# Designing a minibinder for a DUF2007 protein

The target is a DUF2007 domain-containing protein from Clostridia.

Target sequence: MFKKILSFFWGWETVCLTRSMEEYARIRGRLINNGVKTKIKVTNNSSNGIGSAMPISTNYEILVRKEEAHRANEIIHSRW

Starting binder sequence: SREAIENLVDKAQGVGAAVGDYFAAGGPRSRRATRALNQALDNVENALRGVDSRDVRRAFRRLRRARSIRSIAENALDFELLVDELAN

Structure prediction before any mutation:
Amino acid sequence: MFKKILSFFWGWETVCLTRSMEEYARIRGRLINNGVKTKIKVTNNSSNGIGSAMPISTNYEILVRKEEAHRANEIIHSRW
Amino acid sequence: SREAIENLVDKAQGVGAAVGDYFAAGGPRSRRATRALNQALDNVENALRGVDSRDVRRAFRRLRRARSIRSIAENALDFELLVDELAN
Repeated sequence: MFKKILSFFWGWETVCLTRSMEEYARIRGRLINNGVKTKIKVTNNSSNGIGSAMPISTNYEILVRKEEAHRANEIIHSRW
Repeated sequence: SREAIENLVDKAQGVGAAVGDYFAAGGPRSRRATRALNQALDNVENALRGVDSRDVRRAFRRLRRARSIRSIAENALDFELLVDELAN
């Protein structure tokens, strides 16, 4: 439980921030297929509490290890 | 067990990759991407046999029943977040 609070995102860098579920899914799938470990952070921008399925806006972040960030950005921005 | 949870995490990432490919291929229009998604879901179902969590099983059932591209992606994300919680 200690890791969840203090260090869950420590040493991780955001490489994608999007409101599009489709963009999130495509980018994350590409990163996984290229052997890059990912973490996901979902942020709701509504007054609904924990567990709400009805956000006014939802942000999807894909995070990677800091040492993988350059490679991840190359993968994301490469023409495939 | 810890090994069973780590196996589930691995198979759940396979679903994430398959969903990404499914979107890129135009969803149900691609038989290859559909078969890959179904295989990834089967792999998760097998991994769930070693894990005792009602919430994870319920989330997997919702994912398995999802039919639209958007619903599949939304339920896959929810499932993966719940699996990550279980693992940490």

All structures and binding effects described here come from computation, not from measurement.

## 1. A to S at position 24

A24, on the binder's first helix, only grazes the target's R26. Does adding a hydroxyl group matter?

Result: Predicted binding is about the same, and the starting design remains the running best. S24 stays in equally faint contact with R26.

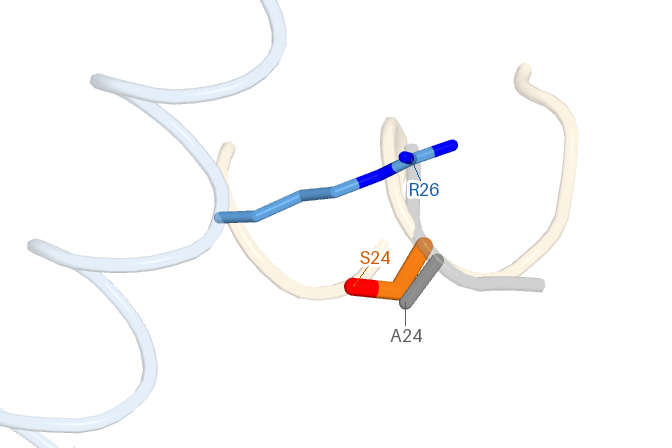
A to S at position 24 near target R26, with the old side chain in gray, the new one in orange and the target residue in blue. Dashes in these pictures mark polar contacts in a single prediction; a bond that most other predictions lack is treated as absent in the text.

## 2. E to M at position 74

E74, on the binder's fourth helix, rests against target M21. What happens with a nonpolar methionine there?

Result: The modelled interaction hardly changes, so E74 stays. M74 cannot be placed reliably, which leaves no contacts to interpret.

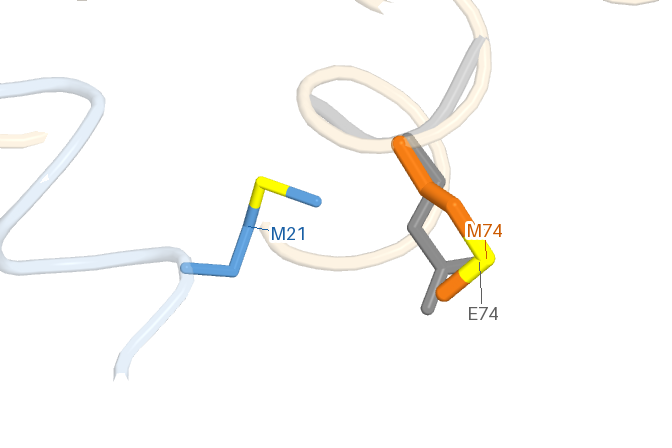
E to M at position 74, beside target M21.

## 3. L to W at position 81

Further along that helix, L81 touches target I40. How does the much larger tryptophan fare?

Result: This candidate is expected to be a weaker binder and is set aside. Its pose is uncertain, but the double ring may be too bulky for the site.

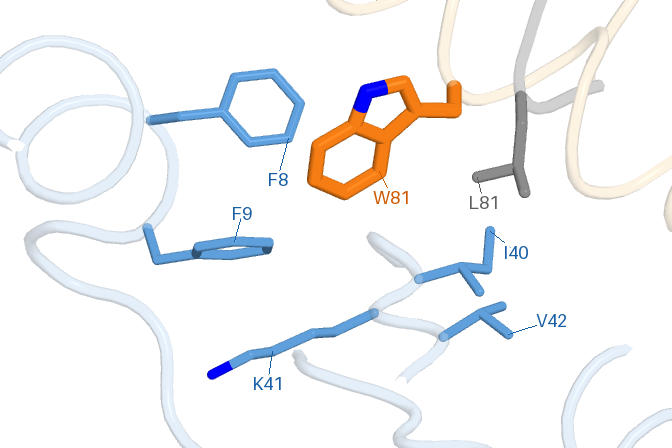
L to W at position 81, with target F8, F9, I40, K41 and V42.

## 4. D to Q at position 84

D84, also on the fourth helix, has no consistent contact with the target. What does a longer, neutral side chain do?

Result: The replacement is predicted to boost binding greatly, making this candidate the running best. Q84 lies against target K39 and hydrogen-bonds to the backbone of I40. Glutamine probably supplies reach that aspartate lacks, and its amide can both donate and accept hydrogen bonds. Elsewhere, binder Q13 now meets target I32, and binder L81 meets target V42.

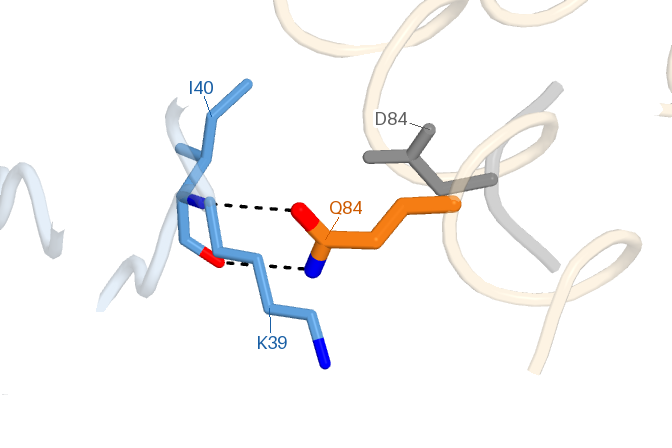
D to Q at position 84, next to target K39 and I40.

## 5. A to H at position 17

On the binder's first helix, A17 sits against target I32. What follows when its methyl group becomes a histidine side chain?

Result: The modelled interaction gets much weaker, and A17 is kept. There is no dependable pose for H17, though a larger, polar ring plausibly crowds a close nonpolar contact.

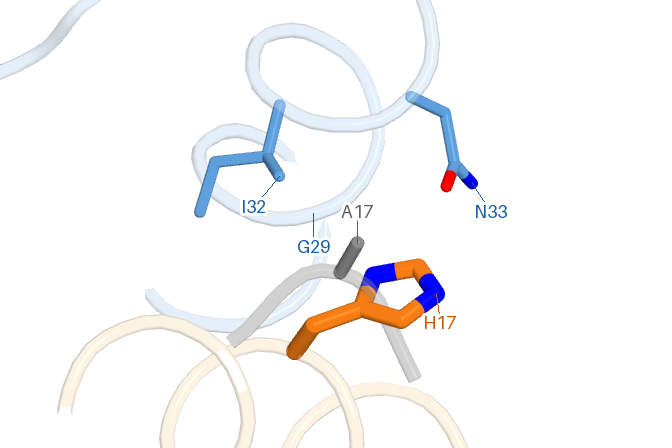
A to H at position 17, with target G29, I32 and N33.

## 6. E to R at position 80

The binder's E80, on the fourth helix, forms a salt bridge with target R28. What does reversing its charge do?

Result: Arginine is predicted to diminish binding sharply, so E80 stays. The new geometry is unresolved, but setting a long, positive side chain near another arginine is the likely problem.

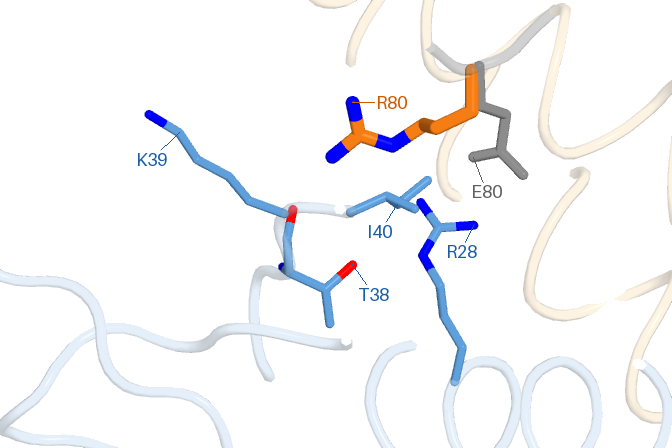
E to R at position 80, laid onto the earlier design's pose, with target R28, T38, K39 and I40.

## 7. L to I at position 77

L77, on the binder's fourth helix, nestles among target Y24, I40, V42 and Y60. Does this hydrophobic patch distinguish between two isomers?

Result: The candidate is expected to be a stronger binder and becomes the running best. I77 keeps the contacts with Y24 and Y60, leaves I40 and V42, and picks up target M21. Isoleucine branches closer to the backbone, a shape that may fit this side of the patch more snugly.

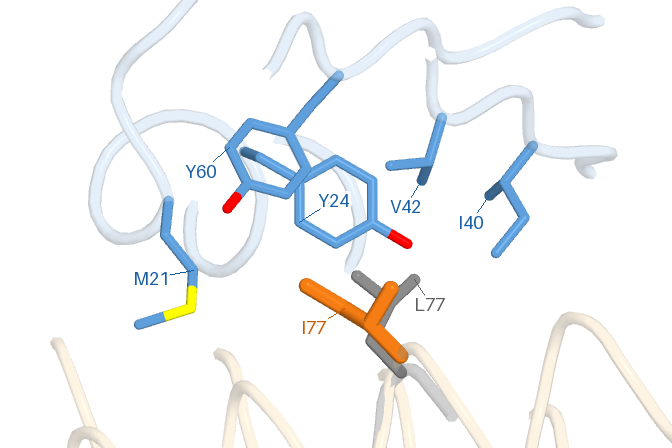
L to I at position 77, among target M21, Y24, I40, V42 and Y60.

## 8. F to V at position 23

F23, on the binder's first helix, leans on target E22 and A25 and makes a backbone hydrogen bond to R26. How does the smaller valine compare?

Result: Little changes in predicted binding, and F23 is retained. V23 keeps only the E22 contact, while binder E80 gains a hydrogen bond to target Y24. Either the lost contacts count for little or the new bond may offset them.

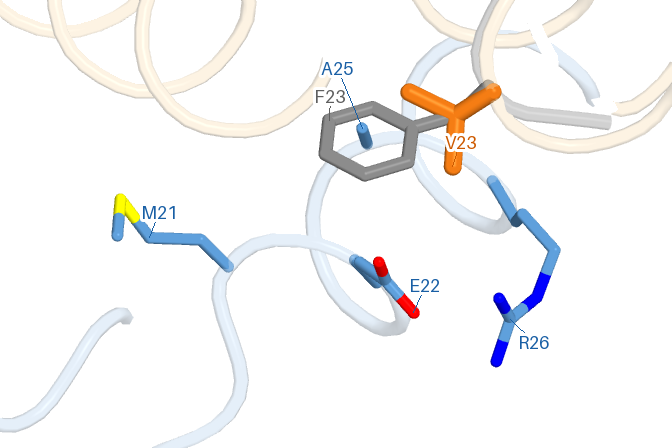
F to V at position 23, with target M21, E22, A25 and R26.

## 9. A to H at position 17

Binder A17 still touches target I32, and the running best now includes I77. How does histidine behave in this setting?

Result: Once more, the candidate is expected to be a far weaker binder and is dropped. H17 again has no reliable placement, and lack of room remains a plausible explanation.

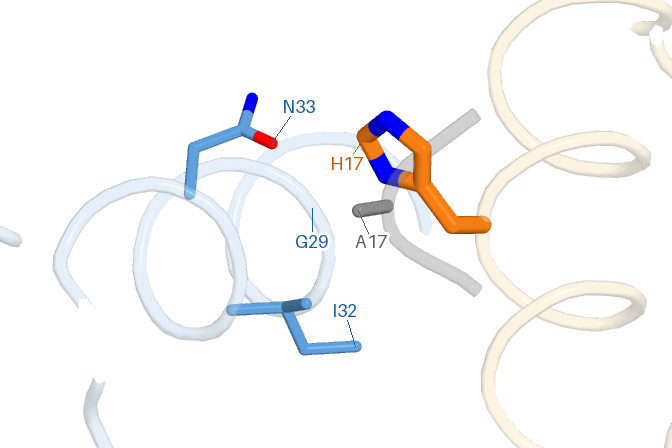
A to H at position 17, shown alongside target G29, I32 and N33.

## 10. G to Q at position 16

The binder's neighbouring G16 lightly brushes target R28, G29 and I32. What comes of giving it a long, flexible side chain?

Result: The modelled interaction gets weaker, so glycine stays. Q16 only skims target Y24, A25, R28 and I32, although binder E80 gains contact with target I40. Glutamine seems to take up space without making a firm contact in return.

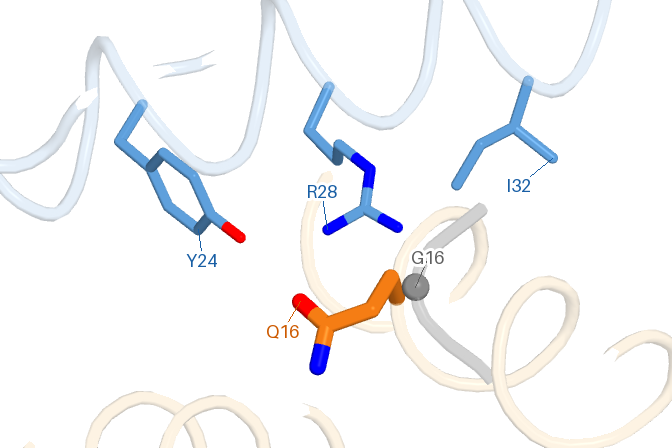
G to Q at position 16, near target Y24, R28 and I32.

## 11. G to V at position 16

Valine offers a shorter, nonpolar alternative where binder G16 grazes target R28, G29 and I32. How does it do?

Result: This replacement is predicted to diminish binding greatly and is not kept. V16 rests against R28, and binder E80 adds a hydrogen bond to target Y24 and a contact with I40. These gains do not explain the loss. Perhaps glycine permits a close approach that stiff, branched valine obstructs even more than flexible glutamine.

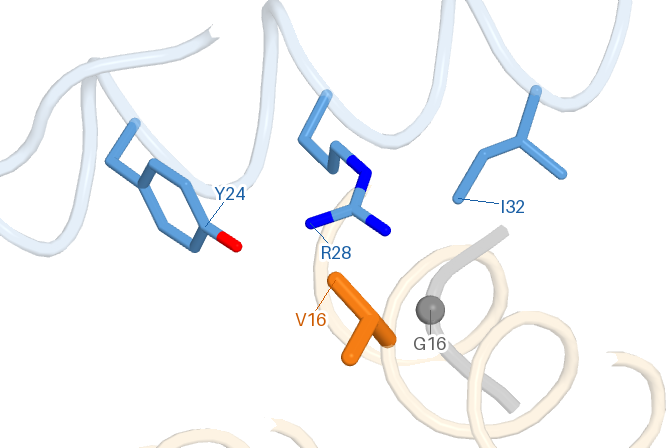
G to V at position 16, near target Y24, R28 and I32.

## 12. A to I at position 73

A73, on the binder's fourth helix, touches target M21. Does more hydrophobic bulk make a difference?

Result: The modelled interaction holds roughly steady, and A73 remains. I73 reaches target M21, E22 and A25. Binder R70 gains a salt bridge with E22, while binder Q13 and E80 hydrogen-bond to the target's T38 backbone and Y24, respectively. Binder F23 loses its contact with A25. The contacts do not show why this rearrangement yields no net gain.

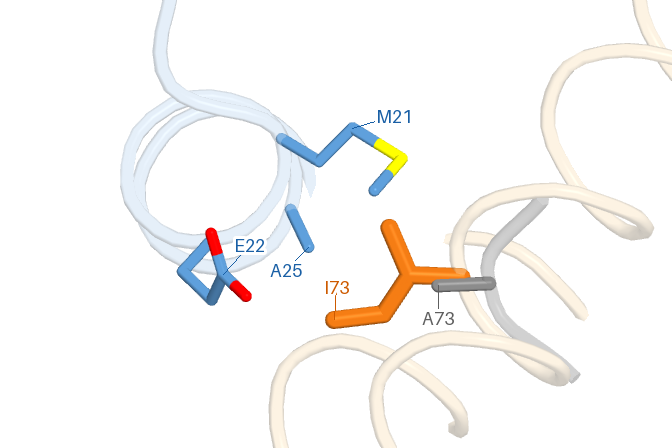
A to I at position 73, with target M21, E22 and A25.

## 13. Q to M at position 13

Q13, on the binder's first helix, lies against target I32. What about a nonpolar side chain of similar length?

Result: The candidate is expected to bind about as well, leaving the running best unchanged. M13 also touches I32, suggesting that this contact does not depend on glutamine's amide.

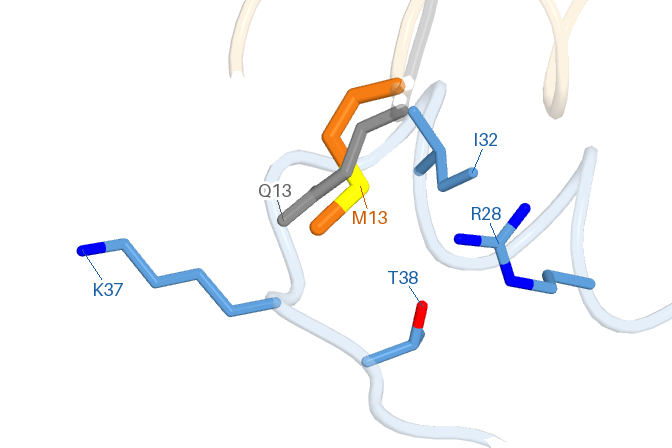
Q to M at position 13, with target R28, I32, K37 and T38.

## 14. L to Y at position 81

In the running best, L81 contacts both I40 and V42 on a target strand. How does tyrosine suit that surface?

Result: The modelled interaction gets far weaker, so L81 stays. Y81 touches I40 but loses V42. Together with the tryptophan candidate, this suggests that large, flat rings fit here less well than leucine.

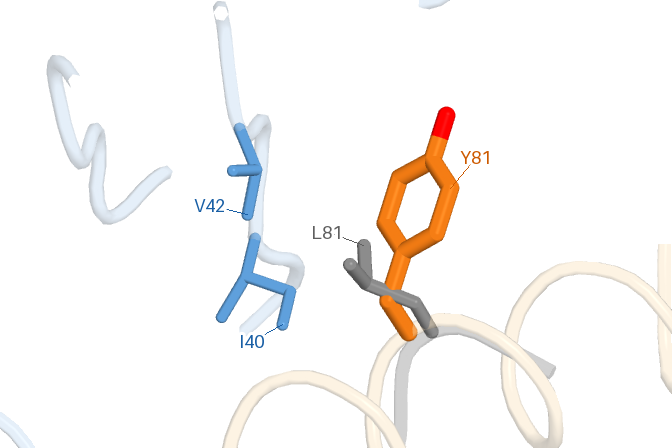
L to Y at position 81, beside target I40 and V42.

## 15. E to D at position 80

Binder E80 still pairs with target R28. What if it keeps its charge but is shortened by one carbon?

Result: Aspartate is predicted to boost binding, and this candidate takes over as the running best. D80 makes the same salt bridge, so the contacts alone do not explain the gain. The shorter side chain may fit the gap better or give up less freedom on binding.

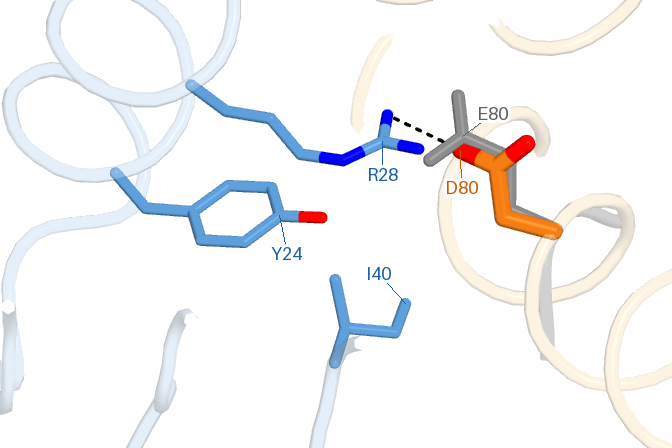
E to D at position 80, with target Y24, R28 and I40.

## 16. D to N at position 80

The binder's D80 now holds the salt bridge with target R28. What happens with a neutral side chain of nearly the same shape?

Result: Expected binding stays about level, and D80 is retained. N80 hydrogen-bonds to R28 and touches target I40, while binder Q13 gains a hydrogen bond to target T38. A short, polar partner for R28 appears sufficient, even without a negative charge.

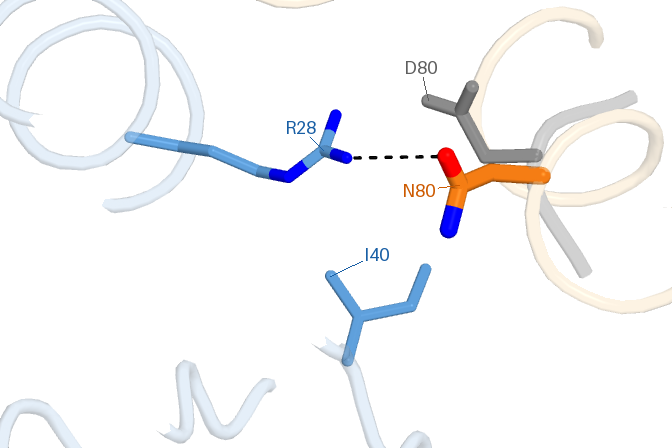
D to N at position 80, beside target R28 and I40.

## The overall best design

The best design carries D to Q at position 84, L to I at position 77 and E to D at position 80. It is expected to be a much stronger binder than the starting design, and its interface is modelled with confidence.

Final sequence: SREAIENLVDKAQGVGAAVGDYFAAGGPRSRRATRALNQALDNVENALRGVDSRDVRRAFRRLRRARSIRSIAENAIDFDLLVQELAN

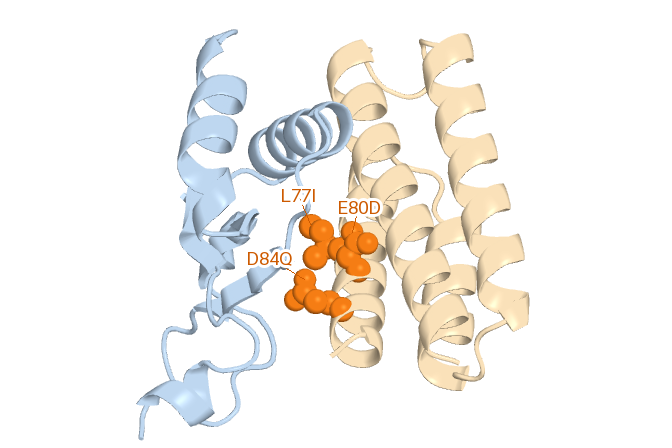
The whole final complex, with the target in pale blue, the binder in pale orange and the side chains that differ from the start as orange spheres.

## What this target wants from a binder

On the binder's fourth helix, the predictions favor branched, nonaromatic hydrophobic side chains at two sites: isoleucine at 77 against target M21, Y24 and Y60, and leucine at 81 against target I40 and V42. They also favor a short aspartate or asparagine at 80 facing target R28, and glutamine at 84 reaching target F8, K39 and the I40 backbone.

On the first helix, they favor small residues near target I32, namely glycine at 16 and alanine at 17. Binder positions 13, 23, 24, 73 and 74 each tolerate the one replacement tried.

The choices predicted to weaken binding, and so to avoid, are glutamine or valine at 16, histidine at 17, arginine at 80, and tryptophan or tyrosine at 81.